# Design review: a helical minibinder for a bacterial PIN domain-containing protein

The starting design is a 91-residue minibinder that lays its second helix across the target, a bacterial PIN domain-containing protein.

Target sequence: MATYLDTNYLVRFLTKDIKVQAETAKKIIENDKIYIANIVLAEVVYILETHYKANKKELCNVLISLIKQPNVSTSSFVPLSLNIYKNERVSFYDSLLLAEVLNSKSQLKSFDKKLLKTHSKYK

Starting binder sequence: SEEEERERREKREELRELLKEFEEALDERDEVKEELKKSSGSSSESLWGRLITVMFKLALNSNEIKRLMKELGDADEEDEEKYAKLKKRFR

Predicted complex (target, then binder):
């Protein structure tokens, strides 16, 4: 049975800016079988980049390391989405979409030529 | 102006403190990585938490160092050289 975390649990764990909450989150993240929903992951990326000014590539490396832990689960295409986001000039929302489309071997229709170009690169 | 010069001096001191913190965090990251190589089983889960959080601290510090060096524009050659070595170590 998986424990789902909201955005603030992950933010507190990583930043430790609110010490009591960071310690609580740390205990859960280290001891539970946890699941990170795509919507939570997207919000975490946004907050850590825009409010905490984390470097995009390093943030992707941090998140990749987190989801590689044996007690942490995500959608199967999330590692691909983080790799696309790390290496391409697209939003993280676009990288999630691309990863899902690629993982399901589906067609992508868009009016955004950059998104289509990125999709073709990873096909 | 005297106020501008004081502000630049304060930023240089802040930069040097951040470089020290960055180096210490890199040392901790390397120490945790070495401990992870030696450990097996349950102790590795606790070490992974330390590794993840120190990696995030490095991500924040590296950005702040870059910002300060850009604002200073003429950072000390010694400070620039130290950052270049640490950045390569960070990758």
């Amino acid at each position: 049975m998986a424990t789902y975390l909201d955005t603030n649990y992950l933010v507190r764990f990583l930043t430790k800016d609110i010490k009591v909450q960071a310690e609580t989150a740390k205990k859960i993240i280290e001891n539970d079988k946890i699941y990170i929903a795509n919507i939570v992951l997207a919000e975490v990326v946004y907050i850590l980049e825009t409010h905490y000014k984390a470097n995009k590539k390093e943030l992707c490396n941090v998140l990749i390391s987190l989801i590689k832990q044996p007690n942490v689960s995500t959608s199967s295409f999330v590692p691909l989405s983080l790799n696309i986001y790390k290496n391409e000039r697209v939003s993280f929302y676009d990288s999630l979409l691309l990863a899902e489309v690629l993982n399901s071997k589906s067609q992508l229709k868009s009016f955004d030529k950059k998104l289509l170009k990125t999709h073709s690169k990873y096909k | 102006s005297e106020e501008e010069e004081r502000e630049r001096r304060e930023k240089r001191e802040e930069l040097r403190e951040l470089l020290k913190e960055f180096e210490e965090a890199l040392d901790e990251r390397d120490e945790v990585k070495e401990e992870l190589k030696k450990s097996s089983g349950s102790s590795s889960e606790s070490l992974w938490g330390r590794l993840i959080t120190v990696m995030f601290k490095l991500a924040l510090n590296s950005n702040e160092i870059k910002r300060l060096m850009k604002e200073l524009g003429d950072a000390d050659e010694e400070d620039e050289e130290k950052y270049a070595k640490l950045k390569k170590r960070f990758r």

All structures and outcomes here are computed, and none has been tested by experiment.

The binder's Phe56 sits among target Leu14, Thr15, Leu48, Ala54, Leu59 and Val62. Toward one end of the helix, binder Trp48, Ile52, Thr53 and Met55 cover target Phe13, Lys16 and the stretch from Asn61 to Gln69. Toward the other, binder Ala59, Leu60 and Asn63 meet the target between Tyr52 and Glu58. Phe90, on the binder's third helix, also touches target Glu58.

Each mutant is compared with the parent, the best design so far. Replacements are in the binder, on its second helix except at position 90.

## F56P, K66R and F90L

Together, F56P, K66R and F90L are expected to weaken the complex greatly. The mutant has no reliable placement on the target. Proline is the likeliest cause, since it removes the aromatic ring and interrupts helical hydrogen bonding, but it is not tested alone.

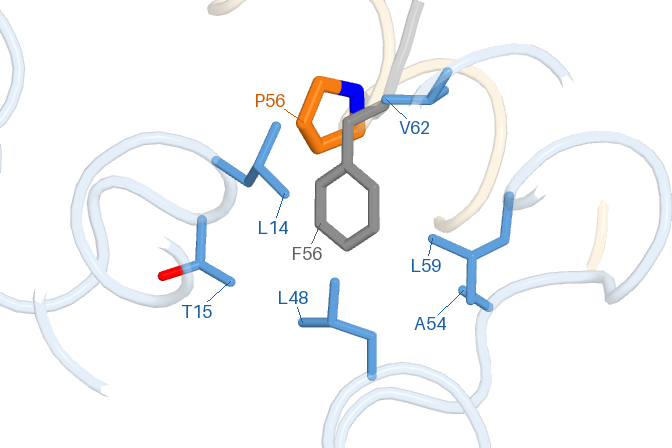
F56P laid onto the parent's pose near target Leu14, Leu48 and Val62, with the old side chain gray, the new one orange and target residues blue. In every panel, a dashed line is a polar contact in that particular model; the text follows the consensus of the predictions, so the two can differ.

## I52V, T53S and F56A

The I52V, T53S, F56A mutant is predicted to bind far less tightly than the parent. No convincing pose emerges. Each replacement shrinks a contacting side chain, so together they may leave too little packing against target Phe13, Leu14 and Leu66.

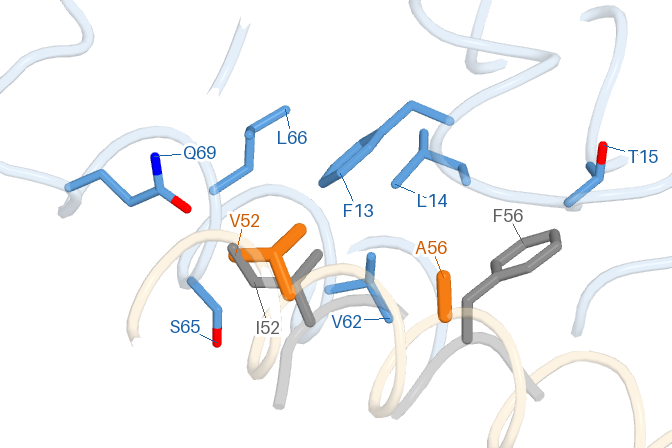
I52V and F56A with target Phe13, Leu14, Val62 and Leu66.

## I52Y, T53L and F56T

With I52Y, T53L and F56T, modelled binding ends up much worse. Positions 52 and 53 grow while 56 becomes smaller and more polar. That may mismatch the target's surface, but without a dependable pose the cause stays open.

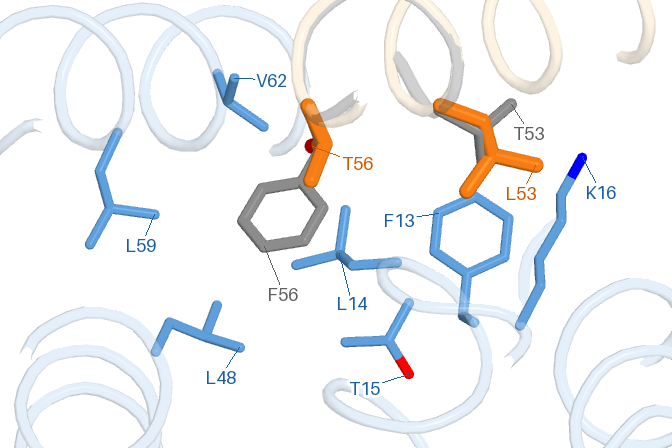
F56T and T53L laid onto the parent's pose near target Phe13, Leu14 and Lys16.

## M55Q

M55Q is likely a large improvement. Like methionine, glutamine rests against target Asn61 and Val62, but it also hydrogen-bonds to target Ser65. A polar tip apparently suits this partly polar helix face. Binder Ala59 and Asn63 gain hydrogen bonds to target Asn55 and Ala54 respectively, although Phe56 loses some packing. This mutant becomes the parent.

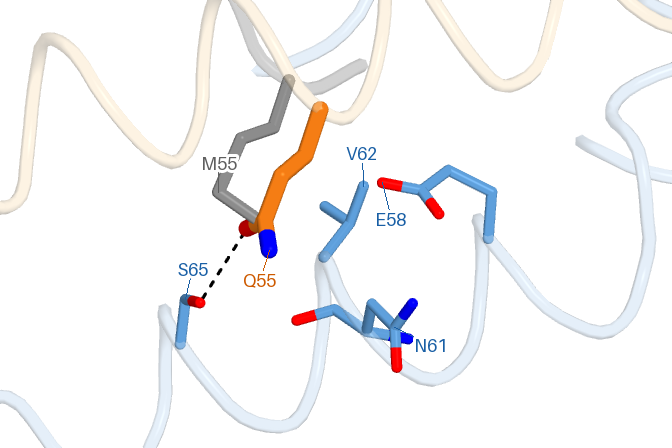
M55Q with target Asn61, Val62 and Ser65.

## E45P

For E45P, predicted affinity declines from the parent's. Binder Glu45 has no steady partner, whereas proline touches target Glu30. The pose shifts, however, taking binder Trp48 off target Ser65 and Lys68, and Gln55 off target Asn61. That movement may cost more than the new contacts return.

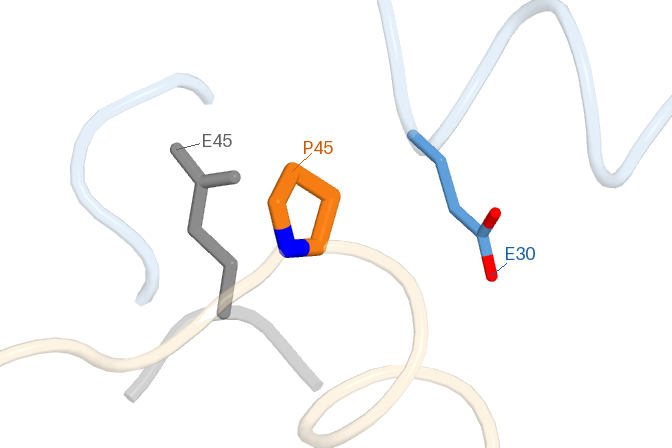
E45P with target Glu30.

## I52V, T53E and F90L

The set I52V, T53E and F90L outperforms the parent in the prediction. Binder Val52 keeps target Ser65 and Leu66 and adds Phe13. Binder Glu53 forms a salt bridge with target Lys16, which threonine only rests against, and Leu90 stays on target Glu58. The charge pairing is a plausible benefit, though not an isolated one. All three replacements carry forward.

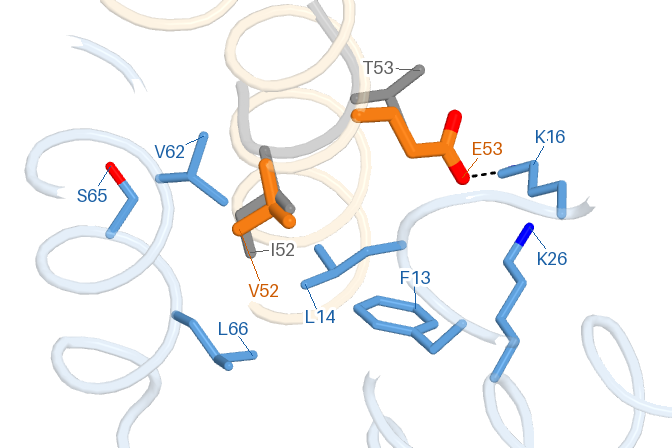
I52V and T53E with target Phe13, Lys16, Ser65 and Leu66.

## Q55L, A59M and K66R

Q55L, A59M and K66R are expected to weaken the complex sharply. The model cannot place this mutant with confidence. Leucine cannot make glutamine's hydrogen bond to target Ser65, and methionine adds bulk beside target Glu58. Either could contribute.

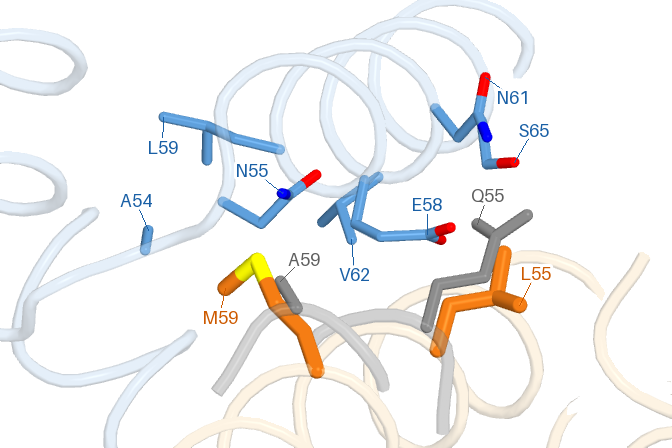
A59M and Q55L with target Glu58, Val62 and Ser65.

## A59M

The A59M mutant is predicted to bind much less tightly than the parent. Methionine reaches target Ala54 and Leu59, but the backbone hydrogen bond to target Asn55 disappears. Binder Gln55 also loses target Asn61 and Val62, and Leu60 loses target Tyr52. With binder Phe56 one turn away, there may be too little room for a longer side chain.

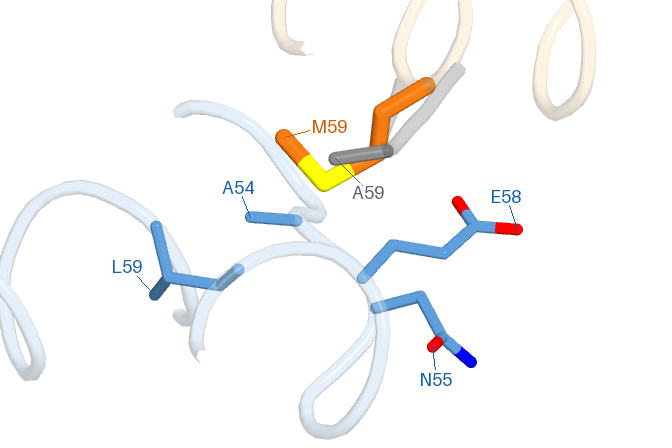
A59M with target Ala54, Asn55, Glu58 and Leu59.

## L51R, E53Q and A59V

With L51R, E53Q and A59V, modelled binding comes out worse. Arginine only grazes target Ser65, where leucine packs. Binder Gln53 hydrogen-bonds to the backbone of target Phe13 but gives up the Lys16 salt bridge. Val59 loses the backbone bond to target Asn55, and binder Gln55 again sheds packing. The blame cannot be divided among them.

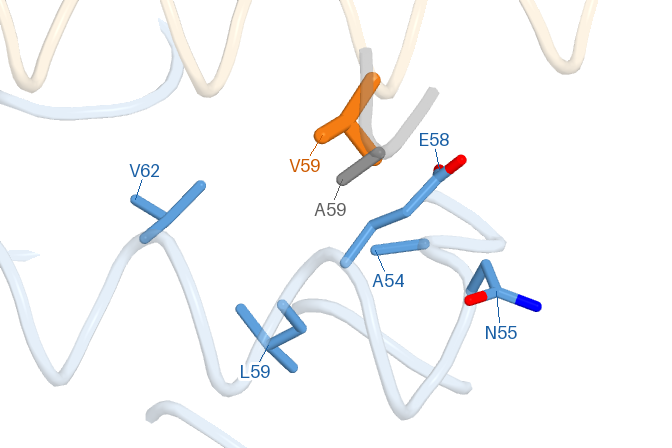
A59V with target Ala54, Asn55 and Glu58.

## G49A

G49A is likely an improvement. Glycine has no consistent contact, while alanine touches target Glu30 and makes a backbone hydrogen bond to target Gln69. Binder Glu45 also picks up target Glu30 and Asn71. Alanine favors helices more than glycine does and may steady this end of the interface. This mutant is the new parent.

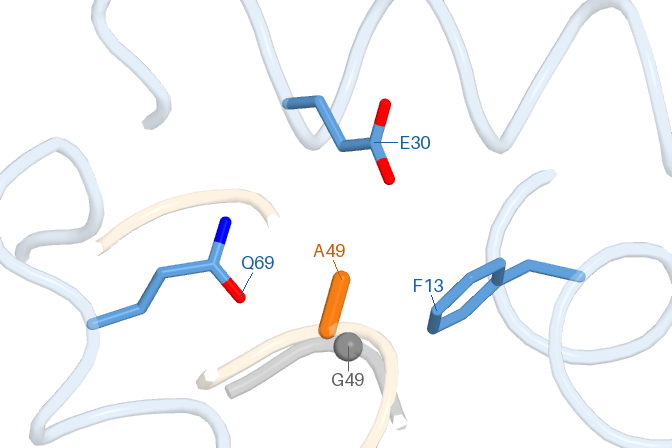
G49A with target Phe13, Glu30 and Gln69.

## N63V

For N63V, computed affinity falls below the parent's. Asparagine hydrogen-bonds to target Asn55 and to the backbone of Lys53 and Ala54, while valine merely leans on Lys53. The lost bonds may matter, as may valine's branched shape, which fits helices poorly.

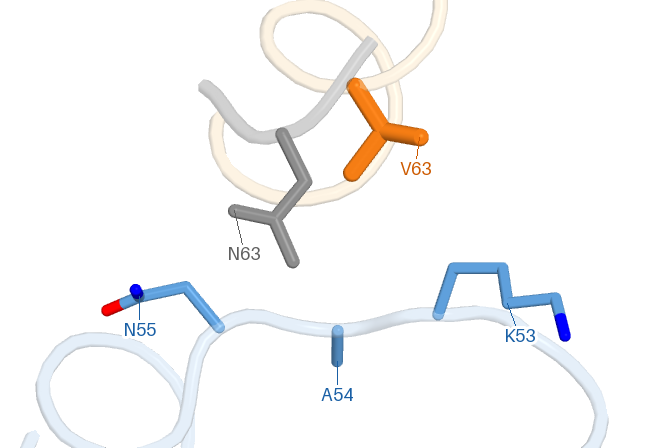
N63V with target Lys53, Ala54 and Asn55.

## E45P on the G49A parent

E45P roughly matches this parent in the prediction. Proline keeps target Glu30 and Asn71 and trades Gln69 for Pro70. Near the start of a helix, proline's missing backbone hydrogen matters less, and this time the pose holds. The parent keeps Glu45.

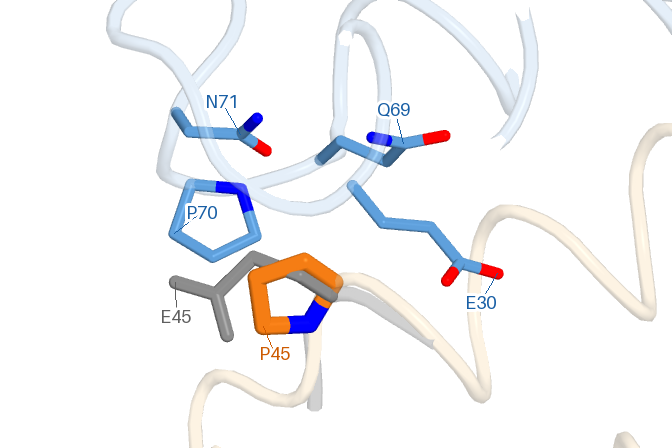
E45P with target Glu30, Gln69, Pro70 and Asn71.

## A59N

A59N is expected to weaken the complex substantially. Asparagine adds contact with target Ala54 and hydrogen-bonds to the backbone of Asn55, but binder Leu51 loses target Ser65 and Gln55 loses target Val62. As with methionine, growth here seems to disturb packing farther along the helix while Phe56 is present.

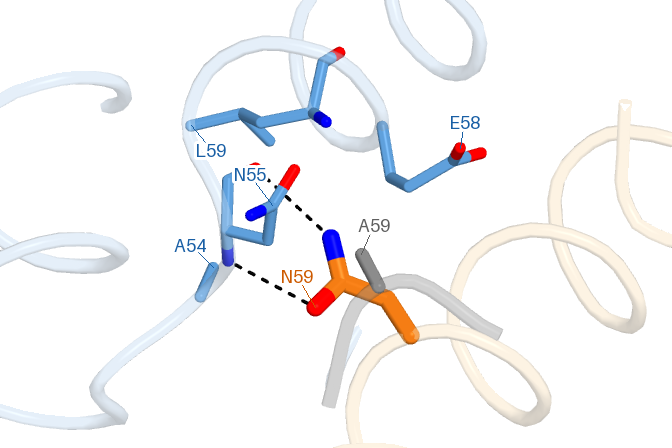
A59N with target Ala54, Asn55 and Glu58.

## S46K, F56A and N63A

The S46K, F56A, N63A mutant is predicted to bind more tightly than the parent. Binder Lys46 settles against target Glu30, an opposite charge that serine scarcely reaches. Ala56 retains only target Leu14 and Val62. Ala63 touches target Lys53 without asparagine's hydrogen bonds, and binder Leu60 gains target Thr15.

With so much lost, the contacts do not readily explain the gain. Smaller, helix-favoring residues may let the helix seat better. F56A, earlier part of a set that fared badly, is evidently acceptable in this company. All three replacements enter the parent.

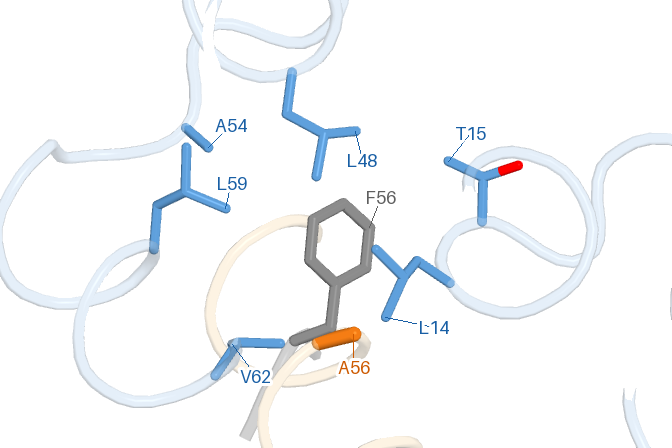
F56A with target Leu14, Leu48, Leu59 and Val62.

## A59M on the Ala56 parent

With A59M, modelled binding ends up about as good as before. Alanine now hardly reaches target Glu58. Methionine contacts target Ala54, Glu58 and Leu59, while binder Gln55 loses target Val62. Removing Phe56 may have made room for the side chain that was costly earlier. Ala59 stays.

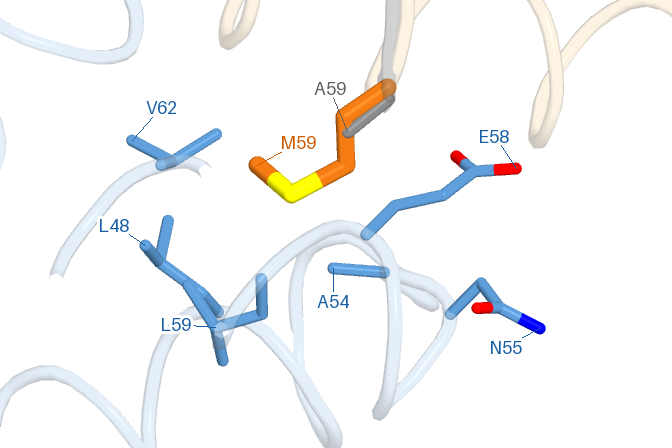
A59M with target Leu48, Ala54, Glu58 and Leu59.

## E45Y, K46L and L58S

E45Y, K46L and L58S are likely a major setback. No trustworthy pose is found. Tyrosine puts a large ring beside target Pro70 and Asn71, leucine removes the positive charge near target Glu30, and serine may destabilize the helix at a position with little target contact. Their effects cannot be separated.

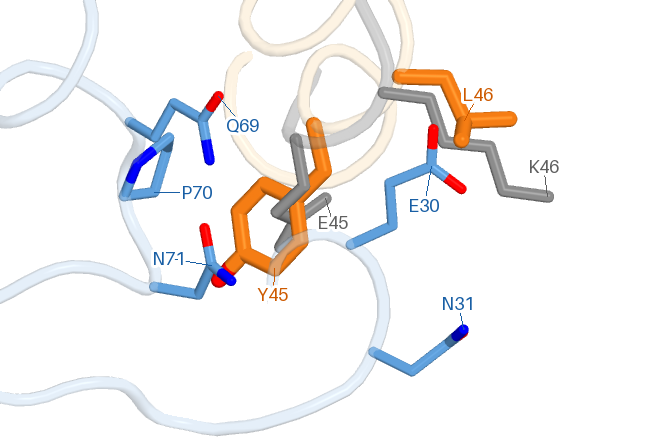
E45Y and K46L with target Glu30, Pro70 and Asn71.

## E45K, E53A and A56P

For E45K, E53A and A56P, predicted affinity drops steeply. The binder's placement becomes uncertain. E45K reverses a charge, E53A removes salt bridges to target Lys16 and Lys26, and A56P puts proline in mid-helix. The latter two are the more obvious suspects, though neither is isolated.

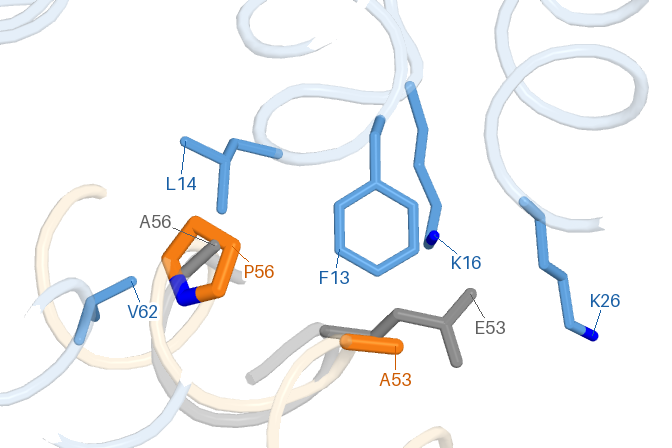
E53A and A56P with target Leu14, Lys16, Lys26 and Val62.

## The best design and what the target wants

The best design carries S46K, G49A, I52V, T53E, M55Q, F56A, N63A and F90L. Its interface is modelled with confidence, and it is predicted to bind far better than the starting design.

Final binder sequence: SEEEERERREKREELRELLKEFEEALDERDEVKEELKKSSGSSSEKLWARLVEVQAKLALNSAEIKRLMKELGDADEEDEEKYAKLKKRLR

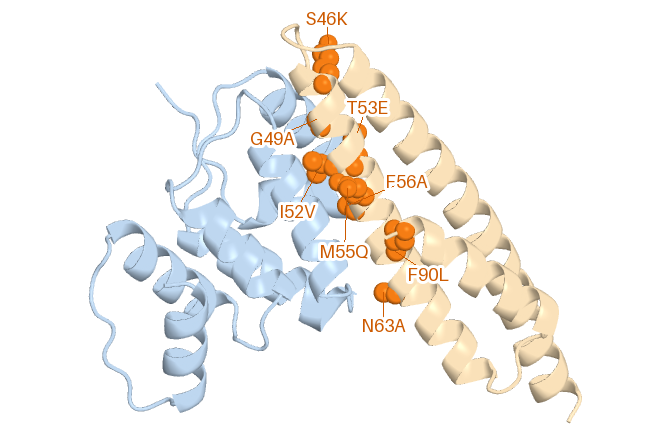
The whole final complex, with the target pale blue, the binder pale orange and side chains that differ from the start as orange spheres.

The predictions favor an unbroken helix with compact nonpolar residues at its center: binder Val52 on target Phe13 and Leu66, and Ala56 on target Leu14 and Val62. Larger residues flank them, with binder Trp48 along target Ser65, Lys68, Gln69 and Pro70, and Leu60 on target Thr15 and Tyr52. Leu90 adds contact with target Glu58.

The clearest support, from single replacements, is for glutamine at binder position 55, hydrogen-bonding to target Ser65, and alanine at 49, beside target Gln69. Glutamate at 53, facing target Lys16 and Lys26, and lysine at 46, facing target Glu30, are favored only as parts of sets, as are Val52, Ala56 and Ala63.

The predictions argue against valine at 63 and against enlarging position 59 while Phe56 remains. Proline at 45 is neutral at best, and both mutants with proline at 56 lose their pose. Because the same replacement can fare differently in different parents, each preference is safest with the neighbors it was modelled with.